Design review of a minibinder against a Catenovulum methyltransferase

A methionine on a strand of the target offered its flexible, nonpolar side chain at the heart of this binding site. On one side lay a short stretch of helix bearing asparagine, alanines and phenylalanine, and on the other a loop with tyrosine, leucine and a run of alanines. The target was methylated-DNA--[protein]-cysteine S-methyltransferase from Catenovulum, or possibly one domain of it, and the binder was a helical protein of 93 residues.

Target sequence: MRPIAQAIIMTPIGKIAVMNTEQALTQIDLQAQSVPYQLAAANSLTSIIVEQINAYFAKEIETFELPIDVKGTQFQEKVWRALGDIPFGKCLTYGELATHIETSARAIGGACRNNPIPIVIPCHRIVAANGIGGYSGQWRLGRKVDIKRWLLKHEQSEERQSR

Starting binder sequence: MKYLKRVKYLVELKKESEDPEDIPLFLLQILLVIVSGLASDRSKVSEWVELAKEAFENKDRKSFKELFKELIKFAETEEEKKLLNEIFKAVQQ

Computed backbone of the complex, before any changes:
């Protein structure tokens, strides 16, 4: 049974579903389906999450200040924490991160595929040595595979960078 | 007037949408940003949020339009009012 989304957000990469408890963001689904939508209360965490996601896509913020609670294996959580240290507009290769936390590039890729809150945990900032690589289990249809390219381009935007 | 930049972003995103069934969600998102940006009176915020939610649940574009017109009345500067009117016109396209 799929979790009920607290919000569905229209973004340049499509509809995004947000799941959160009263205390923390727990899941972002980049393939939002027709799920029940609940309008967030004015002072709920959902409203704060939606605000920051909108601000990110509108080029108003580069970092998220959100409580998160994601559950995975000890290894997955180690990778997700390390991903969180990669700054906006910067990239690492799978090999570079693998060296930093003493594991293999293949293992990094597996953890990225299982990232429960993409965008906020920035797995899109990990790239292959010779290109962008795949993204978190997205379909290989052109538009779906393009989410990672879109996010990287967005973070390299002329408005925020001297290029 | 940070909220106006975000509203303009959402309006442009709405123009790029290929699915007319998404329009009520776009209108809801736009209205909530405007309500948050305009609100010096917190009692009005709750009222406007409930009206927007009702319009969304009923997929009622007329109700969204009426709420837009009401919100423009609460703009405090001529610049803000002018920009909200421009947004209102763009949303109706």

All structures and binding outcomes described here were predicted by computer, and none was measured.

In the starting model, helix 2 of the binder gathered D22, L25, F26 and Q29 around the target's M10. From helix 1, L13 lay against target residues M10, T11 and P12, Y9 against P12, F57 and A58, and K5 and R6 against E60. On helix 3, K53 and F56 reached the target loop at L39 and Y37, respectively. A script chose the changes, and each variant was made from and compared with the best design so far, called the parent.

The change D22L, on helix 2, lowered predicted affinity. The parent's aspartate had rested against the target's M10 and formed a salt bridge with its K15. Leucine could suit a methionine but cannot pair with a lysine's charge, so the missing salt bridge was a plausible cause. The variant could not be placed reliably on the target, and D22 stayed.

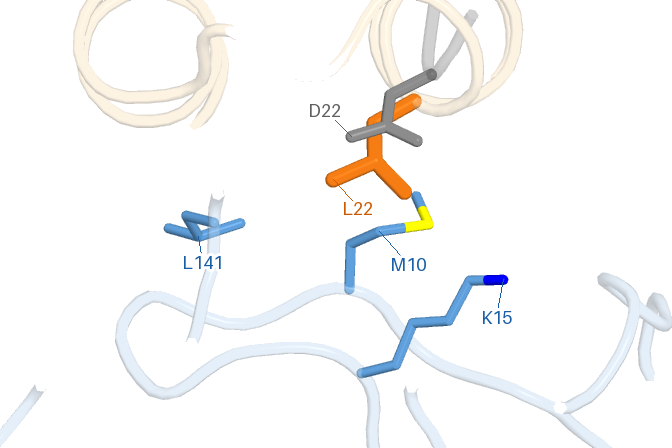
D22L beside target residues M10, K15 and L141, with the old side chain in gray, the new one in orange and the target's residues in blue. Here and below, any dashes link polar atoms that lie close in one sampled model; a bond that most other predictions lack is treated as absent in the text.

A variant combining E21D on helix 2 with V45E on helix 3 outperformed the parent in silico. Position 21 had no persistent contact with the target in either form. V45 had none either, but the longer, polar glutamate lay against the target's A42 and hydrogen-bonded to N43. Elsewhere, binder L25 gained contact with target K15, binder V49 met target A42, and binder K53 formed a hydrogen bond to the backbone of target L39. The contacts pointed toward V45E, although neither change was tested alone. Both were carried forward.

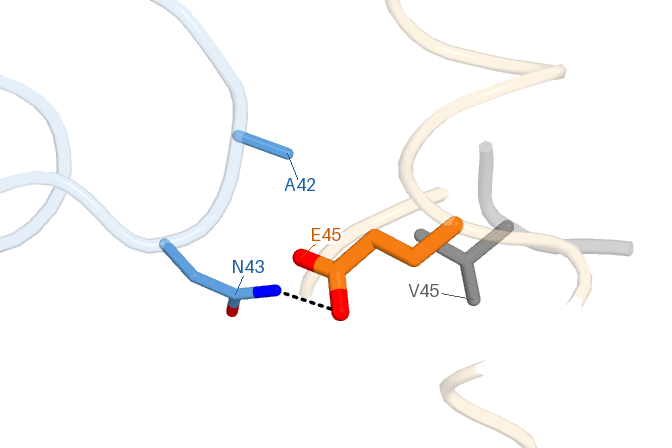
V45E with target residues A42 and N43.

With V49H, one turn along helix 3, predicted affinity rose. Valine had reached only the target's A42, whereas histidine lay against A41 and A42 and hydrogen-bonded to the backbone of A40. Alanines leave a loop's backbone relatively accessible, and a ring with polar nitrogens probably took advantage of both that backbone and the methyl groups. This variant became the parent.

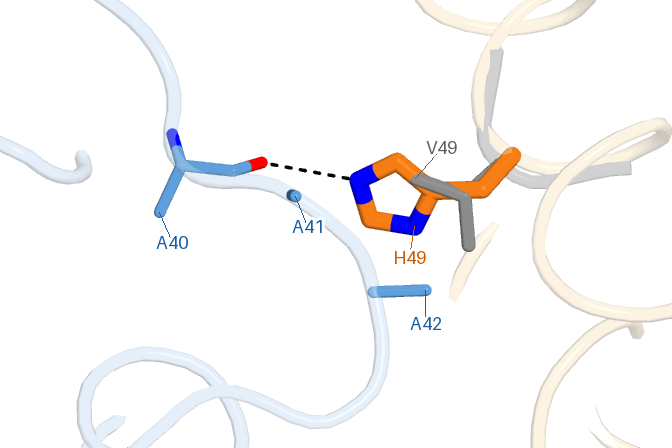
V49H with the target's A40, A41 and A42.

K53Q, also on helix 3, underperformed the parent by a wide margin in silico. Lysine had lain along the target's L39 and donated a hydrogen bond to its backbone, while the shorter, neutral glutamine only grazed L39 and A40. Binder L25 also lost target K15. New hydrogen bonds from helix 1 to the target's K59 and E60 apparently could not make up for the looser hold on the loop.

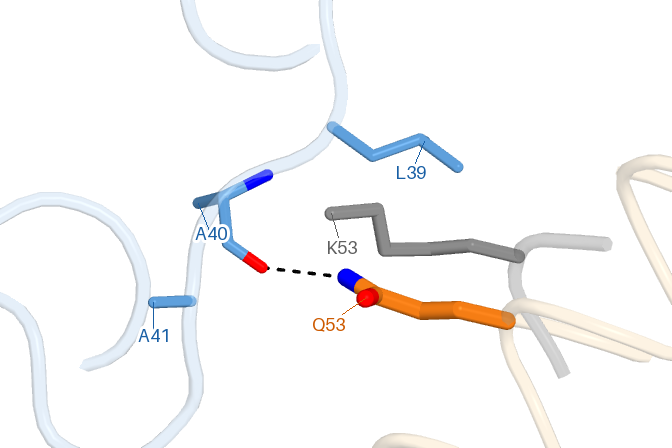
K53Q beside target residues L39, A40 and A41.

Predicted affinity fell sharply when L10F and E16D were made together on helix 1. Phenylalanine pressed against the target's N54, which leucine had only brushed, and aspartate gave up the faint contacts of E16 with target L141 and R143. The binder shifted, with its D22 leaving target M10 and its L25 trading target I8 and K15 for Y37. The bulky ring may have forced that movement, but the two changes could not be separated.

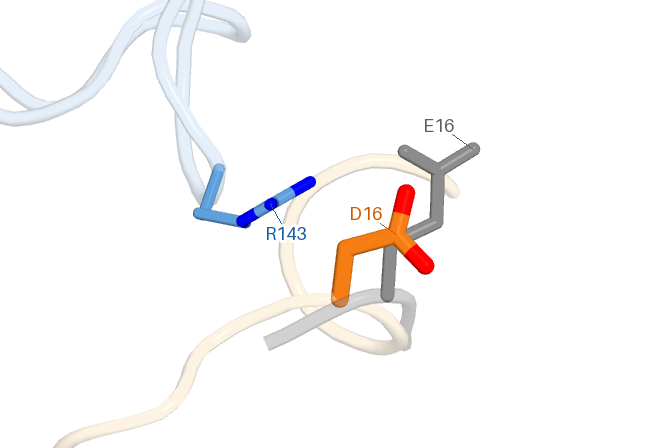
E16D with the target's R143.

L25F, on helix 2, brought a large fall in predicted affinity. Leucine had fitted among the target's I8, M10 and K15, whereas phenylalanine met Y37 instead. The binder's K53 lost its hydrogen bond to target L39, and its F56 lost contact with the same residue, although its L28 gained one there. The rigid aromatic ring was probably a poor match for the space on the strands.

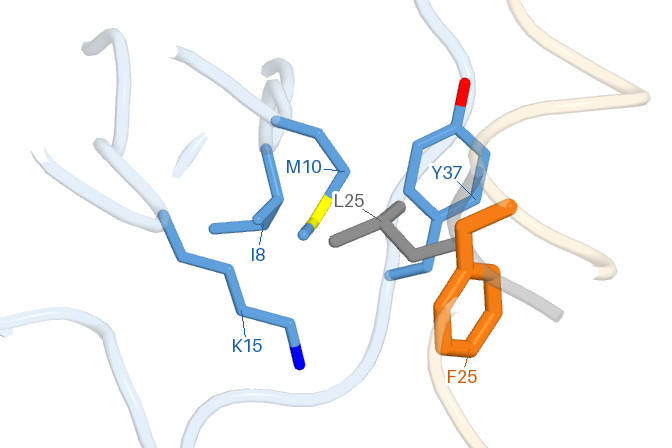
L25F among target residues I8, M10, K15 and Y37.

The helix 3 pair E45D and F56M greatly underperformed in silico. In the parent, E45 had engaged the target's A42 and N43, and F56 had covered its Y37 and L39. A shorter acid and the loss of an aromatic face could have loosened both ends of the loop contact. No dependable bound arrangement emerged, however, and neither change could be singled out.

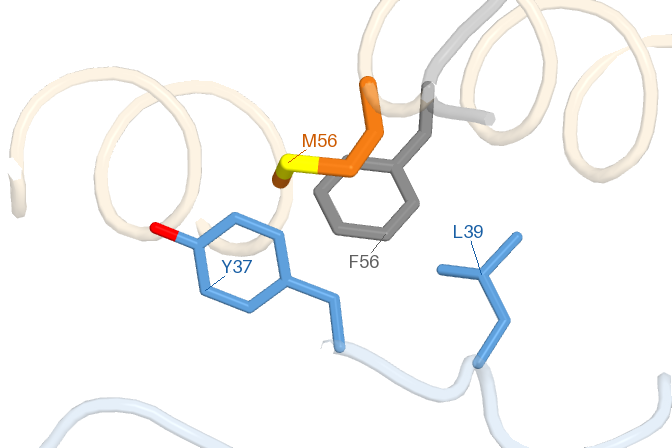
F56M with target residues Y37 and L39.

K2R, at the start of helix 1, left predicted affinity about level. Lysine had made only glancing contact with the target's E60, and arginine made no lasting contact. Exchanging positive side chains at this edge seemed to matter little, and the parent was kept.

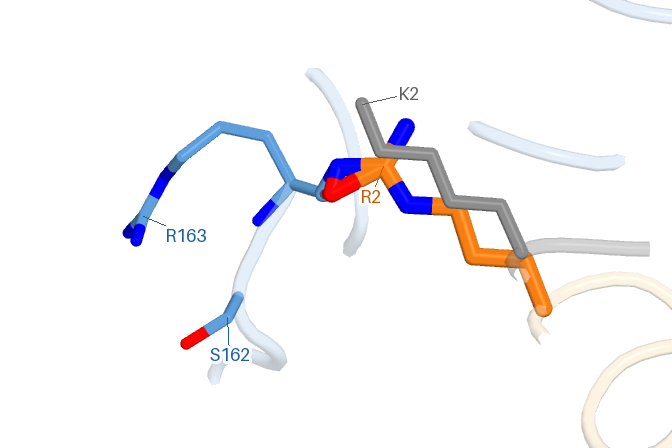
K2R with the target's S162 and R163.

The variant carrying E45N alone underperformed in silico. Asparagine kept neither the glutamate's contact with target A42 nor its hydrogen bond to N43, although binder R6 gained contact with target E60. Like the original valine, asparagine is shorter than glutamate and uncharged, which suggested that this position on helix 3 needed reach, charge or both.

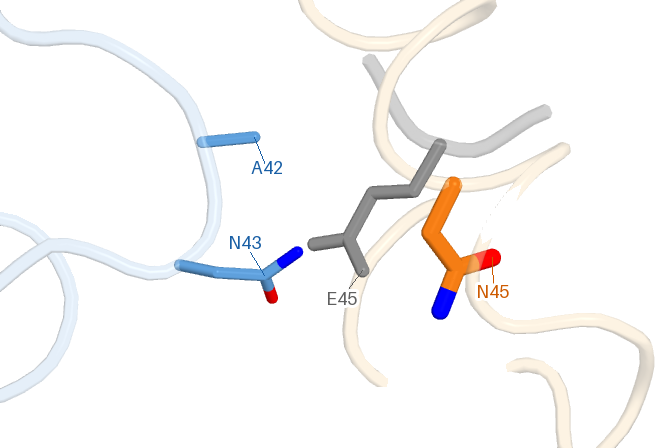
E45N beside target residues A42 and N43.

E18P, in the loop after helix 1, together with L25V on helix 2, sent predicted affinity steeply down. Proline lost the glutamate's light contacts with target residues L141 to R143. Valine kept the target's M10 but exchanged I8 and K15 for Y37. The salt bridge from binder D22 to target K15 also disappeared, as did the hydrogen bond from binder H49 to target A40. Valine's shorter reach, a stiffened loop or both could have been responsible.

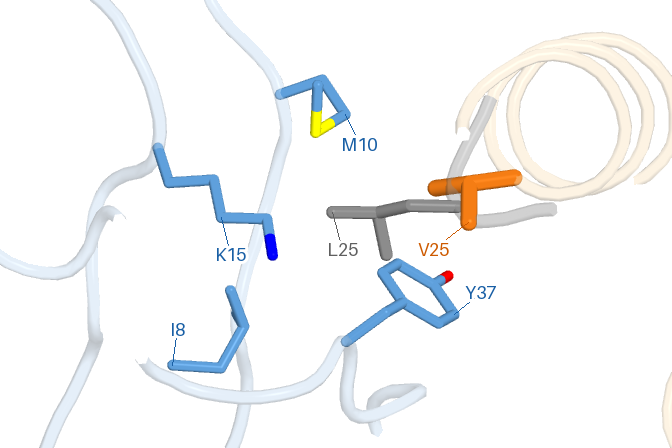
L25V with the target's I8, M10, K15 and Y37.

L10V, on helix 1, underperformed the parent heavily in silico. Leucine's marginal contact with target N54 vanished, and binder Q29 gained a hydrogen bond to that residue. These small differences did not explain so large a drop. Leucine may have supported the binder's own structure, where the smaller valine, which is less favorable in helices, would serve poorly.

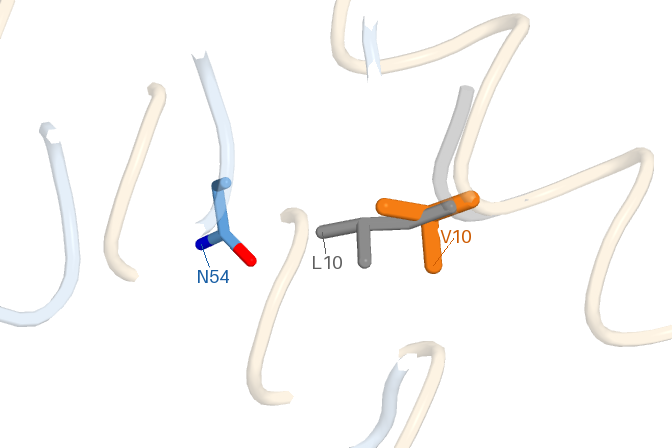
L10V beside the target's N54.

After L25S, predicted affinity fell far below that of the parent. The small, polar serine met target Y37 and left the surface of I8, M10 and K15 that leucine had covered. Binder Q29 lost target I9, binder H49 lost target A41, and binder K53 lost its hydrogen bond to the loop, while helix 1 gained contacts at target K59 and E60. Taken with the phenylalanine and valine variants, this suggested that position 25 needed leucine's shape as well as its nonpolar character.

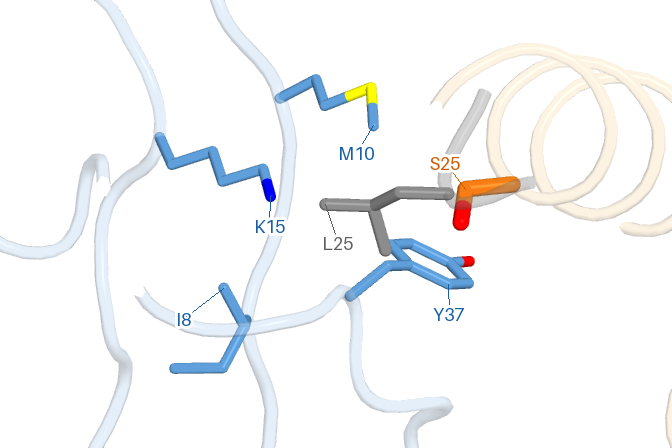
L25S among target residues I8, M10, K15 and Y37.

R6K, on helix 1, performed about as well as the parent in silico. Arginine had formed salt bridges with the target's E51 and E60 and rested on A55. Lysine kept the bridge to E60 and lay against N54, A55 and E60. The bridge to E51 thus appeared dispensable, or was offset by the added packing. The change was not carried forward.

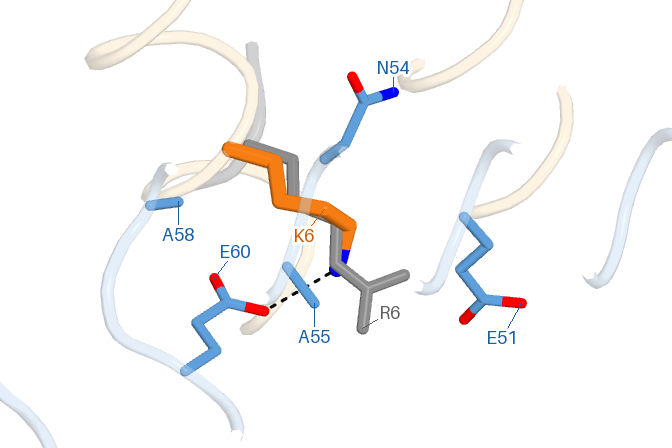
R6K with target residues E51, N54, A55, A58 and E60.

R6I, at the same position, raised predicted affinity. Isoleucine gave up the arginine's salt bridges and settled against the target's N54, A55 and E60. Lysine had touched the same residues without benefit, so the gain probably came from how a compact, nonpolar side chain fitted over the alanine and its neighbors. Exposed salt bridges often contribute little because water competes for both charges. This variant became the parent.

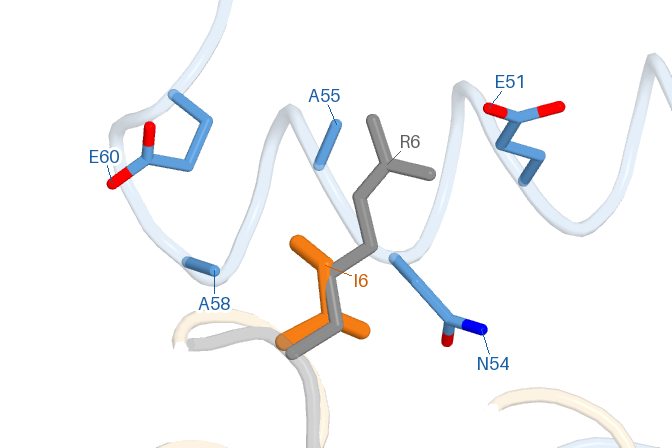
R6I with target residues E51, N54, A55, A58 and E60.

Combining K8E on helix 1 with I72K on helix 4 gave a variant that underperformed severely in silico. Neither position held a lasting contact with the target before or after. Even so, binder L25 lost target K15, and at target L39 both the K53 hydrogen bond and the F56 contact disappeared. The effect was presumably indirect, with the charge reversal or the replacement of a nonpolar residue by lysine disturbing the binder's helices.

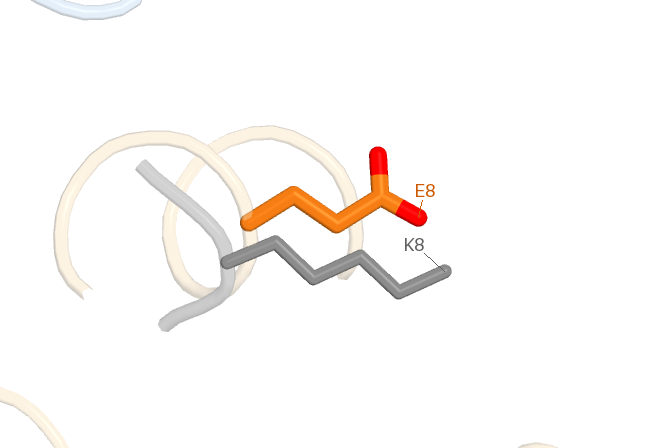
K8E on the binder, with no target residue near enough to be drawn.

Predicted affinity dropped a long way with K5H and L13F, both on helix 1. K5 had leaned on the target's E60, and L13 had fitted against its M10, T11 and P12. The variant had no trustworthy placement from which to read new contacts. Phenylalanine may have crowded the turn after the target's methionine, but a contribution from histidine could not be excluded.

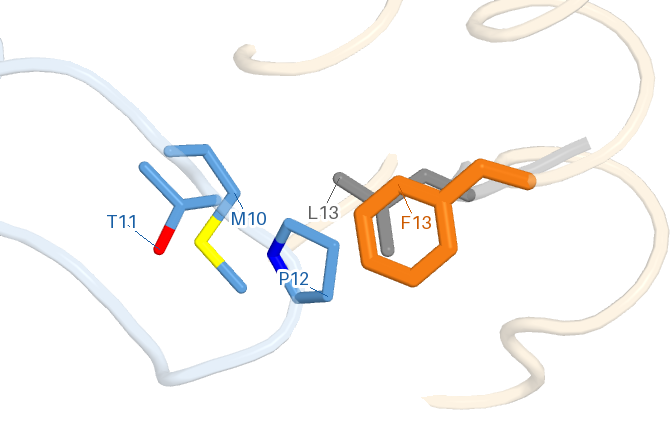
L13F beside the target's M10, T11 and P12.

L10N underperformed by a large margin in silico. Asparagine formed a hydrogen bond to target N54, which leucine had scarcely reached, but binder R42 lost target N43 and binder K53 lost its bond to the backbone of target L39. As with valine and the paired phenylalanine change, the result was consistent with a structural role for L10 that a new target contact could not replace.

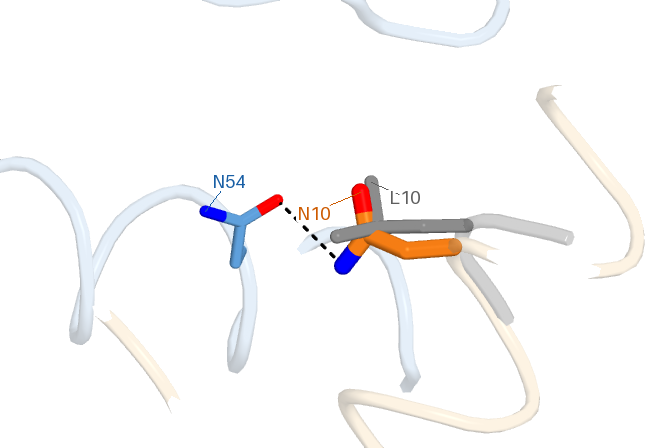
L10N with target residue N54.

The charge reversal K53E, on helix 3, caused a steep fall in predicted affinity. Lysine had lain against the target's L39 and hydrogen-bonded to its backbone, while the glutamate variant could not be positioned with confidence. A carboxylate cannot donate that bond. Since glutamine had also fared poorly, lysine's length and its positively charged tip probably both mattered.

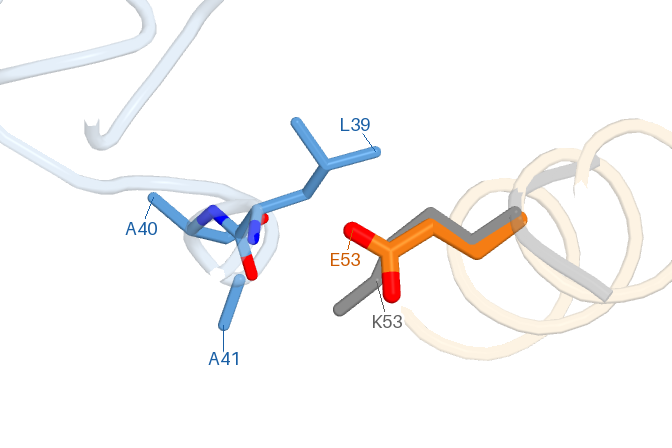
K53E laid onto the parent's pose, with target residues L39, A40 and A41.

The best design overall was the R6I variant, which also carried E21D, V45E and V49H. It far outperformed the starting binder in silico, and its interface was predicted with confidence.

Final binder sequence: MKYLKIVKYLVELKKESEDPDDIPLFLLQILLVIVSGLASDRSKESEWHELAKEAFENKDRKSFKELFKELIKFAETEEEKKLLNEIFKAVQQ

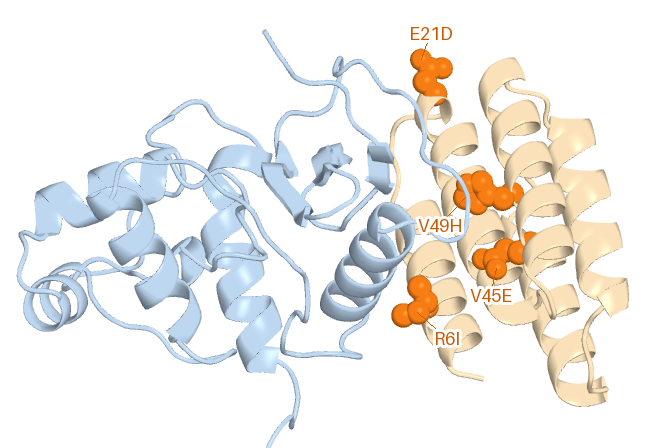
The whole final complex, with the target in pale blue, the binder in pale orange and the side chains that differ from the start as orange spheres.

Taken together, the predictions favored a closely fitted cover over the target's M10, made by binder L13, D22, L25, F26 and Q29, with Q29 also bonding to the methionine's backbone. They preferred leucine at position 25, spanning target I8, M10 and K15, and aspartate at position 22, pairing with K15. Against the target's helix they preferred isoleucine to a positive residue at binder position 6, despite the nearby glutamates. Binder Y9 covered target P12, F57 and A58, but like F26 and Q29 it was never varied.

Along the target's loop from Y37 to N43, the predictions favored polar side chains long enough to reach it: lysine at binder position 53 and histidine at 49 for backbone hydrogen bonds, and glutamate at 45. In the final model, E45 rested on target A42 without its earlier hydrogen bond, binder R42 touched target N43, and the binder's aromatic F56 covered target Y37 and L39. The predictions argued against resizing the binder's L25, removing the charge of D22, shortening E45 or replacing K53. They also favored leaving L10 alone, even though it hardly touched the target.